# Antibody Fv variants against Mycoplasmatota HU

The target is the DNA-binding histone-like protein HU from Mycoplasmatota.

Target sequence: MTKKEFIIEVAEKMDVPVRVVNEFFDKFVLVLKDRLVEGEKVQLSALGTFETTERAGRTSINPFTKETVKIEPKKVVKFKPSKFLKETVK

Starting Fv, with its heavy (H:) and light (L:) chains each numbered sequentially: VH: QVQLVQSGAEVKKPGASVKVSCKASGYTYTTSEMNWVRQAPGQGLEWMGWITLKSGIKNYAQKVQGRVTMTADTSTSTAYMDLRSLRSDDTAVYYCARLIYILSPSGYEVEEVWGQGTTVTVSS VL: DIVMTQTPLSLSVTPGQPASISCKSSQSLLTLSGDIFLYWYLQKPGQPPQLLIYEVSNRVSGVPDRFSGSGSGTDFTLKISRVEAEDVGIYYCMQAKGGTSTFGQGTKVEIK

Predicted starting complex, target first:
């Protein structure tokens, strides 16, 4: 199921135009992105929790050159499904 | 198979109101919006707004905001457009149109059905 | 409001020759997901408008394949590969981004 097909179903359930639900989805993602960029945890009850976490950096040795390689820490997006979603699928 | 049938032509004086009806026929749920579009003589198309037939949710074009009221009667599958405080530049053919998304196992299709148009003449 | 500007406003075509109509929006119609609510209509003489192309490039069922739509962002094009007598009328582009819609001014297509 594609995003477009999902949006069409949501629009039918809400009795609103597909283009209106599509704009909601785009704005939803934009707001979510902006909050995660700011380092905020985003808790969306029935859906789940989005947050930015940092994957630790490390130091390693290139096995061919024998040179030290430094892998920088980086930010990753994490999603924890809600209890509702986990129980719905079991 | 869906058809849109509109009410007949109207002649009005400035300051009056007009109410145009648009009846959807065919045995399908009315789960999508009904758009209203007008066309002044010799001019292009102008979107006026939309209303959903089931829930009555609506959105109006800024140019007609405050003068238009769109309503729907789910039991008769009929949408209405009421335009108040008529002016001579409201003289136009008024159309209803319905955009329909059709889901299938292979994706989706789009259809759109237009009413025949309702001529509204506003003259002093 | 998003203004839609069509060019040319009128065009006269020899039967069997191609035609091309440009539609430009005052703001980008691109959405985050890549969906673009840009539509093309034909209004034949004495008839209501009819939808030809939905969402930039998709032909409505029954529309001949000589009609094609393309574009993105602010620039959109309707092409007719071989104009026929039945293609006479006024062509409109329409944007439906979000909760509102606006039409272009129309392009009158005639056979010469």
């Amino acid at each position: 199921m594609t995003k477009k097909e999902f949006i069409i179903e949501v629009a039918e359930k809400m009795d609103v135009p597909v283009r209106v639900v599509n704009e909601f989805f785009d704005k939803f993602v934009l707001v979510l992105k902006d909050r995660l960029v700011e380092g905020e945890k985003v808790q969306l009850s029935a859906l789940g929790t989005f947050e930015t976490t940092e994957r630790a950096g490390r130091t390693s040795i290139n096995p061919f050159t024998k040179e030290t390689v430094k892998i920088e820490p980086k930010k990753v997006v994490k999603f924890k499904p809600s209890k509702f979603l986990k129980e719905t699928v079991k | 198979q869906v058809q849109l049938v509109q009410s007949g032509a109207e002649v009005k004086k400035p300051g009056a109101s007009v109410k145009v009806s648009c009846k959807a026929s065919g045995y399908t749920y009315t789960t999508s919006e009904m758009n209203w579009v007008r066309q002044a003589p010799g001019q292009g198309l102008e979107w006026m707004g939309w209303i959903t037939l089931k829930s009555g949710i609506k959105n109006y074009a800024q140019k007609v905001q405050g003068r238009v009221t769109m309503t729907a009667d789910t039991s008769t599958s009929t949408a209405y457009m009421d335009l108040r405080s008529l002016r001579s530049d409201d003289t136009a053919v008024y159309y209803c149109a319905r955009l329909i998304y059709i889901l299938s196992p292979s994706g989706y299709e789009v259809e759109e059905v237009w009413g025949q148009g309702t001529t509204v003449t506003v003259s002093s | 409001d998003i203004v839609m500007t069509q060019t040319p406003l009128s065009l006269s075509v020899t039967p069997g020759q191609p035609a091309s109509i440009s539609c430009k929006s005052s703001q980008s119609l691109l959405t985050l997901s890549g969906d673009i609510f840009l539509y093309w209509y034909l209004q034949k003489p004495g008839q209501p408008p009819q939808l030809l192309i939905y969402e930039v490039s998709n032909r409505v069922s029954g529309v001949p394949d000589r009609f094609s739509g393309s574009g993105s962002g602010t620039d959109f094009t309707l092409k007719i590969s071989r104009v026929e007598a039945e293609d006479v009328g006024i062509y409109y582009c329409m944007q439906a981004k979000g909760g509102t819609s606006t039409f272009g001014q129309g392009t009158k297509v005639e056979i010469k």

All structures and effects on binding described here come from computational prediction, not from laboratory measurement.

## CDR-H2 and the target loop

The H:S55K variant is level with the parent sequence by the score. In CDR-H2, serine packs on target D15 and hydrogen-bonds to it through both side chain and backbone (target residues carry no prefix). Lysine keeps the packing and the backbone bond, but its side chain bonds to the backbone of M14 instead. One polar contact apparently substitutes for another, and the parent sequence is retained.

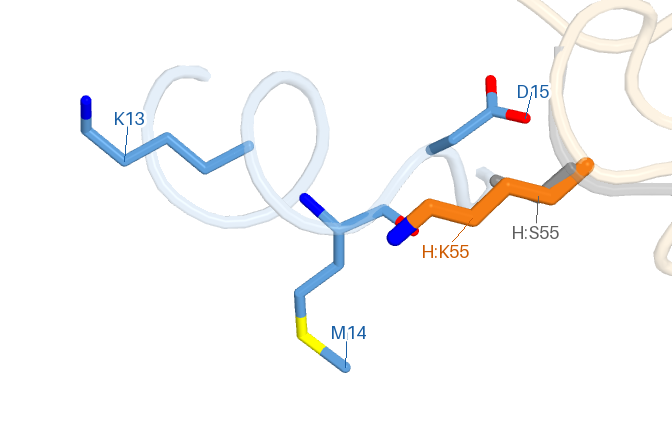
H:S55K near target K13, M14 and D15, with the old side chain in gray, the new one in orange and target residues in blue. Each close-up shows one of several predicted models, with close polar atoms joined by dashes; the description keeps to bonds found in a majority of the models.

The paired edit H:T52G/H:L53P also leaves the score essentially unchanged and is not adopted. H:T52 packs on and hydrogen-bonds to D15, whereas glycine only grazes it. Proline brushes D15 from a position where leucine has no stable contact. Elsewhere, H:W50 and H:I57 gain packing on V16 and H:Y108 gains a hydrogen bond to K4, which may offset the loss.

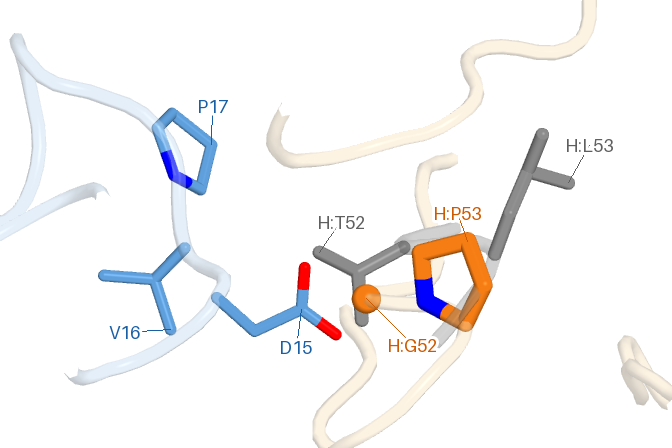
H:T52G/H:L53P beside target D15, V16 and P17.

## CDR-H3 and the central contacts

By the score, H:Y108F is equivalent to the parent sequence, which stays in place. Both rings pack on K4 and I8 in the target's first helix, so the tyrosine hydroxyl appears dispensable at this CDR-H3 position.

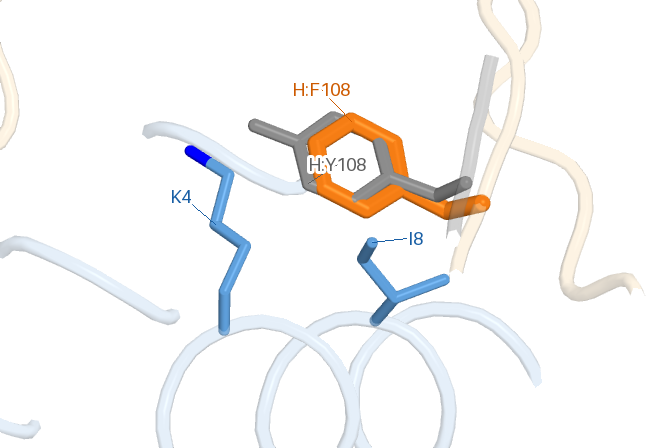
H:Y108F with target K4 and I8.

The H:E33K/H:G107V variant is far inferior by the score and is discarded. In the parent sequence, H:E33 of CDR-H1 packs on P17 and forms a salt bridge with R19, while H:G107 of CDR-H3 lies lightly against E5. The variant cannot be placed reliably on the target. A positive charge facing R19 is a plausible cause, although a branched side chain replacing glycine could also disturb CDR-H3.

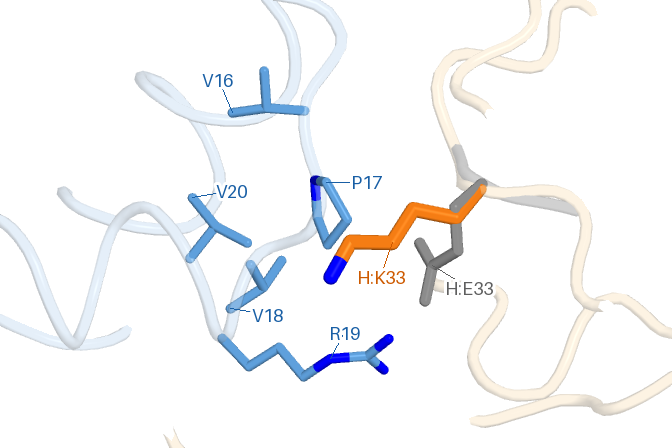
H:E33K, laid onto the parent sequence's pose, with target V16 through V20.

Combining H:E33L/H:W50D gives a variant that is inferior by the score, and neither edit is kept. Leucine cannot form the salt bridge to R19, and aspartate lacks the broad ring with which H:W50 in CDR-H2 covers P17 and V20. The predicted binding mode is uncertain, and either loss could be responsible.

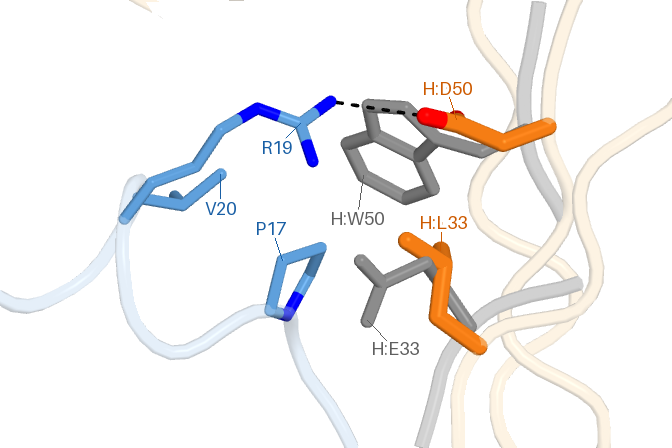
H:E33L/H:W50D near target P17, R19 and V20.

H:Y108N/L:F37G likewise proves inferior by the score and is dropped. It removes two aromatic rings: H:Y108, which rests on K4 and I8, and L:F37 of CDR-L1, which rests on R19 and N22. No dependable arrangement emerges for the complex. Lost packing is a reasonable explanation, but it cannot be apportioned between the sites.

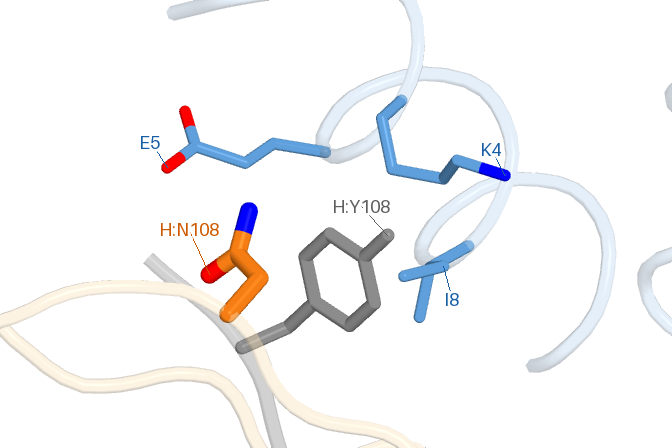
H:Y108N with target K4, E5 and I8.

## CDR-H2 and the flanking positions

The single edit H:T52R is inferior to the parent sequence by the score and is rejected. Threonine sits against D15, and although arginine could in principle pair with that acid, the model finds no convincing placement. Since glycine is tolerated here alongside H:L53P, crowding seems a likelier cause than the loss of threonine's hydrogen bond.

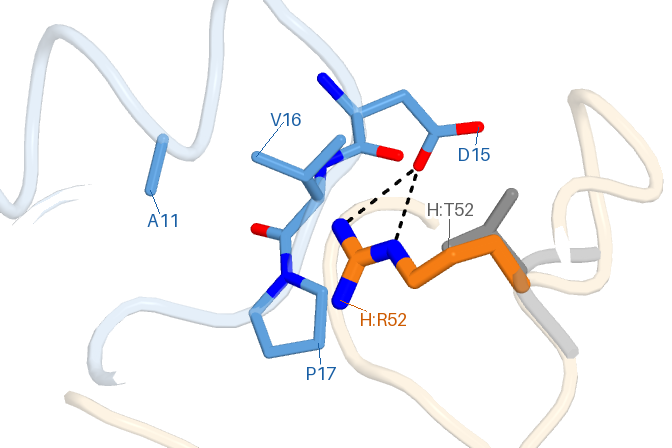
H:T52R among target A11, D15, V16 and P17.

At the same position, H:T52P is also inferior by the score and is set aside. The threonine contacts with D15 give way to an unresolved binding mode. Proline is compact but restricts the backbone and lacks an amide hydrogen, so the position may need both a small residue and an unstrained loop.

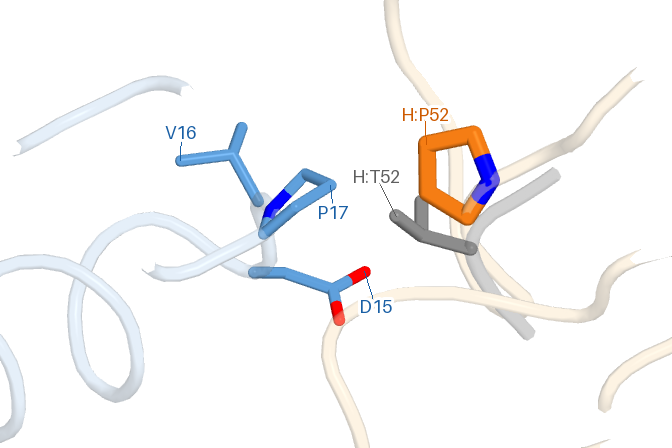
H:T52P beside target D15, V16 and P17.

H:G107N makes no appreciable difference to the score, and the parent sequence continues. Asparagine, like glycine, only skims E5. This peripheral CDR-H3 position can therefore take a side chain, though that does not establish whether the earlier valine is harmless.

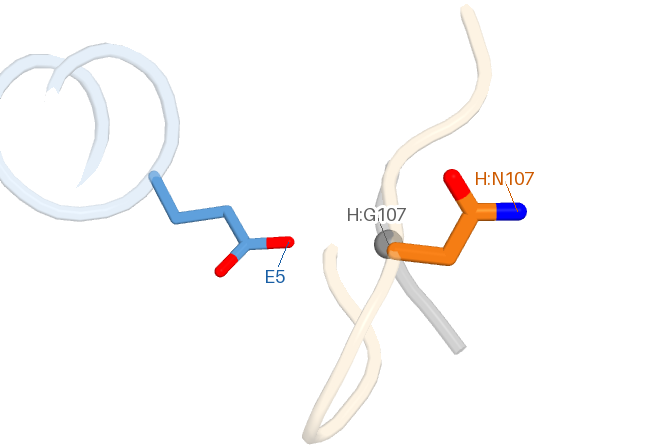
H:G107N next to target E5.

The H:T52P/L:D35E variant is inferior by the score and is not carried forward. In the parent sequence, H:T52 engages D15 and L:D35 of CDR-L1 forms salt bridges with K3 and K4; the variant's contacts are too uncertain to assign. Glutamate preserves the charge on a longer side chain. Because H:T52P is already inferior alone, little can be concluded about L:D35E.

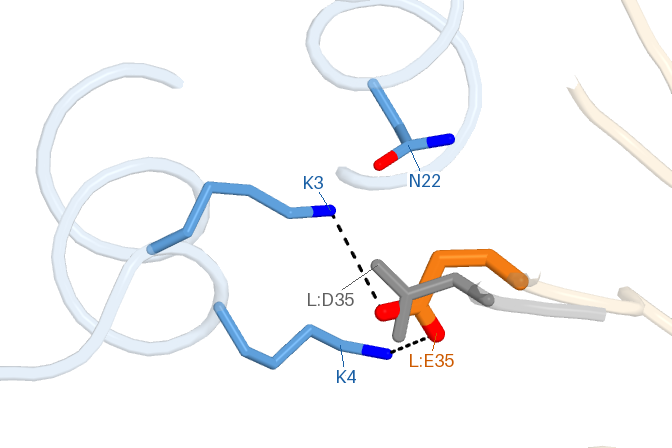
L:D35E near target K3, K4 and N22.

## CDR-L3 and the target's second helix

L:G99F is far superior by the score, and this variant becomes the parent sequence. Glycine at this CDR-L3 position makes only glancing contact with R19, V20 and E23, whereas phenylalanine packs on V20. In addition, the backbone of L:T100 gains a hydrogen bond to R19, and H:T52 gains packing on P17. The ring probably covers an exposed hydrophobic patch and helps settle the neighboring loop against R19.

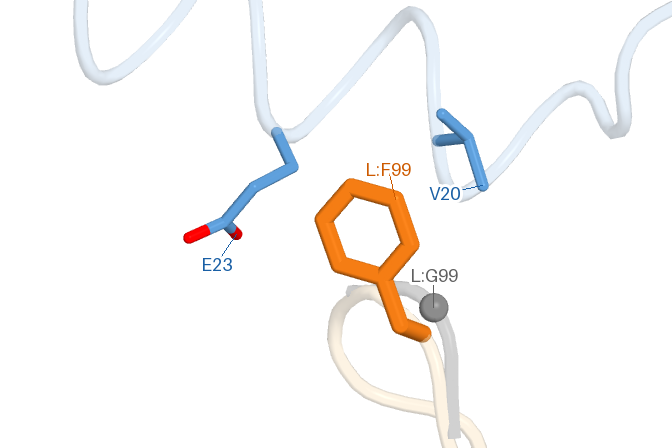
L:G99F with target V20 and E23.

## CDR-H1 and CDR-L1

Against the new parent sequence, H:T30D/H:E33F is far inferior by the score and is discarded. Phenylalanine packs on V16 and P17 but forfeits the salt bridge to R19. Position H:30 shifts from a faint contact with E12 to one with D15, bringing an acid near acidic target residues. H:S55 loses both hydrogen bonds to D15, and H:T52 trades packing on P17 for V16. The new hydrophobic contact apparently cannot repay these polar losses, though neither edit is tested alone.

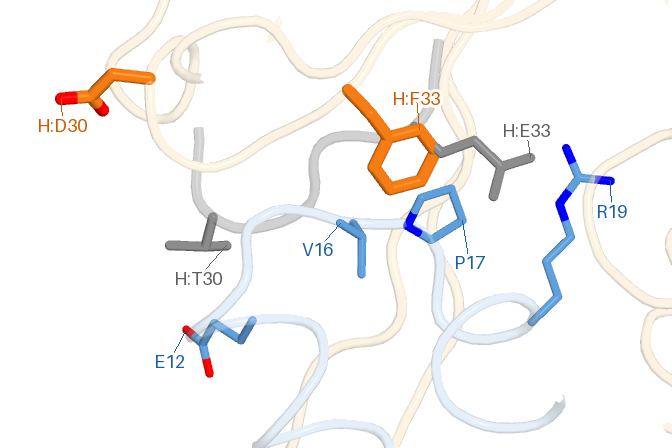
H:T30D/H:E33F with target E12, V16, P17 and R19.

The CDR-L1 edit L:L32V is on a par with the parent sequence by the score and is not retained. Valine packs on D26 and V29 as leucine does and adds a backbone hydrogen bond to D26, while L:F37 loses packing on K4. A shorter hydrophobic side chain seems sufficient here.

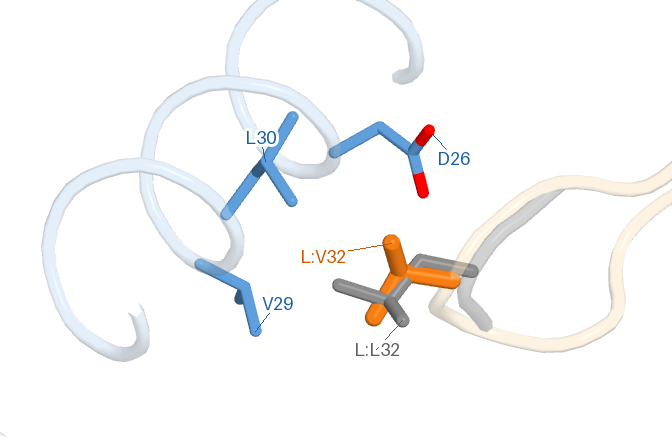
L:L32V beside target D26, V29 and L30.

The larger L:L32Y is similarly neutral by the score, so leucine remains. Tyrosine extends the packing from D26 and V29 to L30 and target K33, and its backbone bonds to D26. H:T52 picks up V16, while L:F37 again loses K4. The broader contact brings no predicted advantage, suggesting that this position is indifferent to size within the range tried.

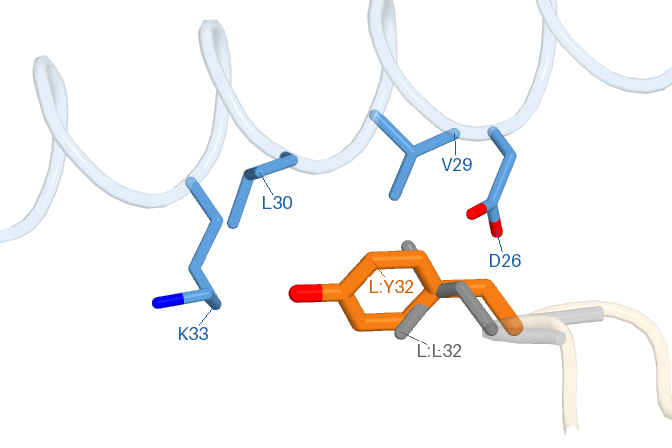
L:L32Y with target D26, V29, L30 and K33.

With H:T31A, the variant is superior by the score and takes over as the parent sequence. Threonine at this CDR-H1 position has no persistent target contact, but alanine packs on A11 and E12. Neighboring H:T30 gains packing on I8 and E12, and H:T52 on V16, while L:F37 loses its contact with K4. The smaller side chain may let the loop lie closer to the first helix.

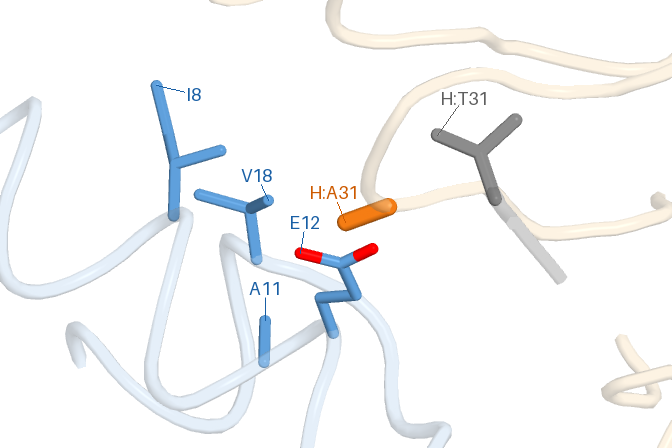
H:T31A among target I8, A11, E12 and V18.

H:T30G/L:S33Q is superior to that parent sequence by the score, and both edits are adopted. Glycine gives up threonine's packing on I8 and E12, keeping only slight contact with E12. In CDR-L1, glutamine loses serine's side-chain hydrogen bonds to K3 and D26 but bonds to both through its backbone, and it adds N22 to the packing on K3 and F25. Elsewhere, L:T31 gains a hydrogen bond to N22, L:L32 packs on L30, and H:Y101 packs on K4. A closer fit of CDR-L1 could explain the gain, but the two edits' contributions are not separated.

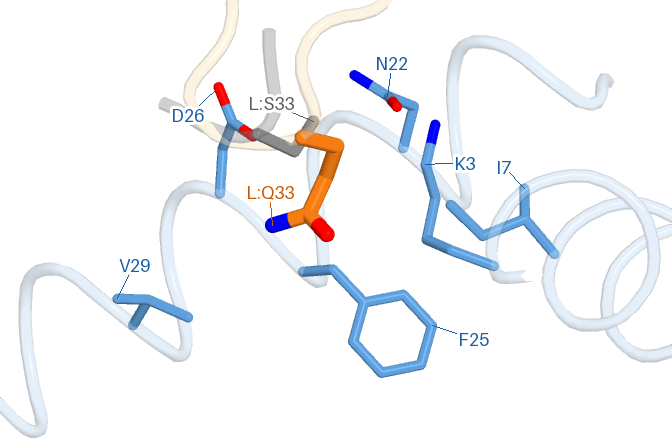
L:S33Q with target K3, I7, N22, F25, D26 and V29.

## The overall interface

The best design carries H:T30G/H:T31A/L:S33Q/L:G99F. It is far superior to the starting Fv by the score, and its interface is predicted with confidence.

Final sequence: VH: QVQLVQSGAEVKKPGASVKVSCKASGYTYGASEMNWVRQAPGQGLEWMGWITLKSGIKNYAQKVQGRVTMTADTSTSTAYMDLRSLRSDDTAVYYCARLIYILSPSGYEVEEVWGQGTTVTVSS VL: DIVMTQTPLSLSVTPGQPASISCKSSQSLLTLQGDIFLYWYLQKPGQPPQLLIYEVSNRVSGVPDRFSGSGSGTDFTLKISRVEAEDVGIYYCMQAKGFTSTFGQGTKVEIK

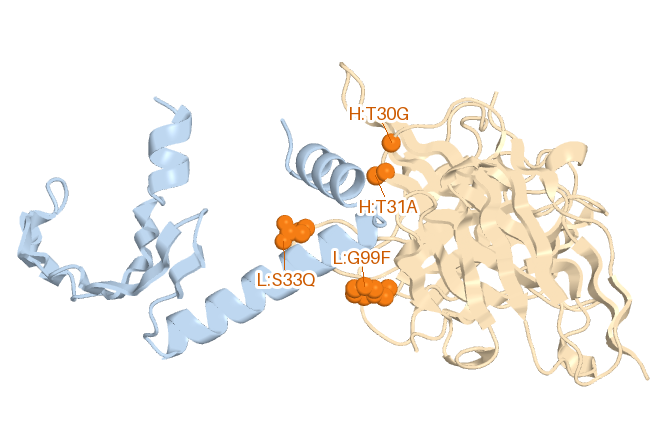
The whole final complex, with the target in pale blue, the binder in pale orange and the side chains that differ from the start as orange spheres.

The predictions favor a binder that surrounds target R19 and covers the nearby hydrophobic surface. R19 pairs with the acid H:E33, accepts packing from L:F37 and L:A96, and hydrogen-bonds to L:T100 and L:S101. Aromatic side chains suit the adjacent patch, with H:W50 on P17 and V20 and L:F99 on V20 and E23. The ring at L:99 gives the largest predicted gain from a single edit.

Along the first helix, the modelled interface uses alanine at H:31 against A11 and E12, and H:Y101, H:L103 and a tyrosine or phenylalanine at H:108 around I8. The acids L:D35 and L:E55 meet the positive patch of K3 and K4, while CDR-H2 supplies hydrogen bonds to D15. Glutamine at L:33, with glycine at H:30, is favored beside N22 and F25, and L:32 accepts valine, leucine or tyrosine against D26 and V29.

The predictions disfavor arginine or proline at H:52. They also argue against replacing the acid at H:33 or removing the rings at H:50, H:108 and L:37, although that evidence comes only from paired edits.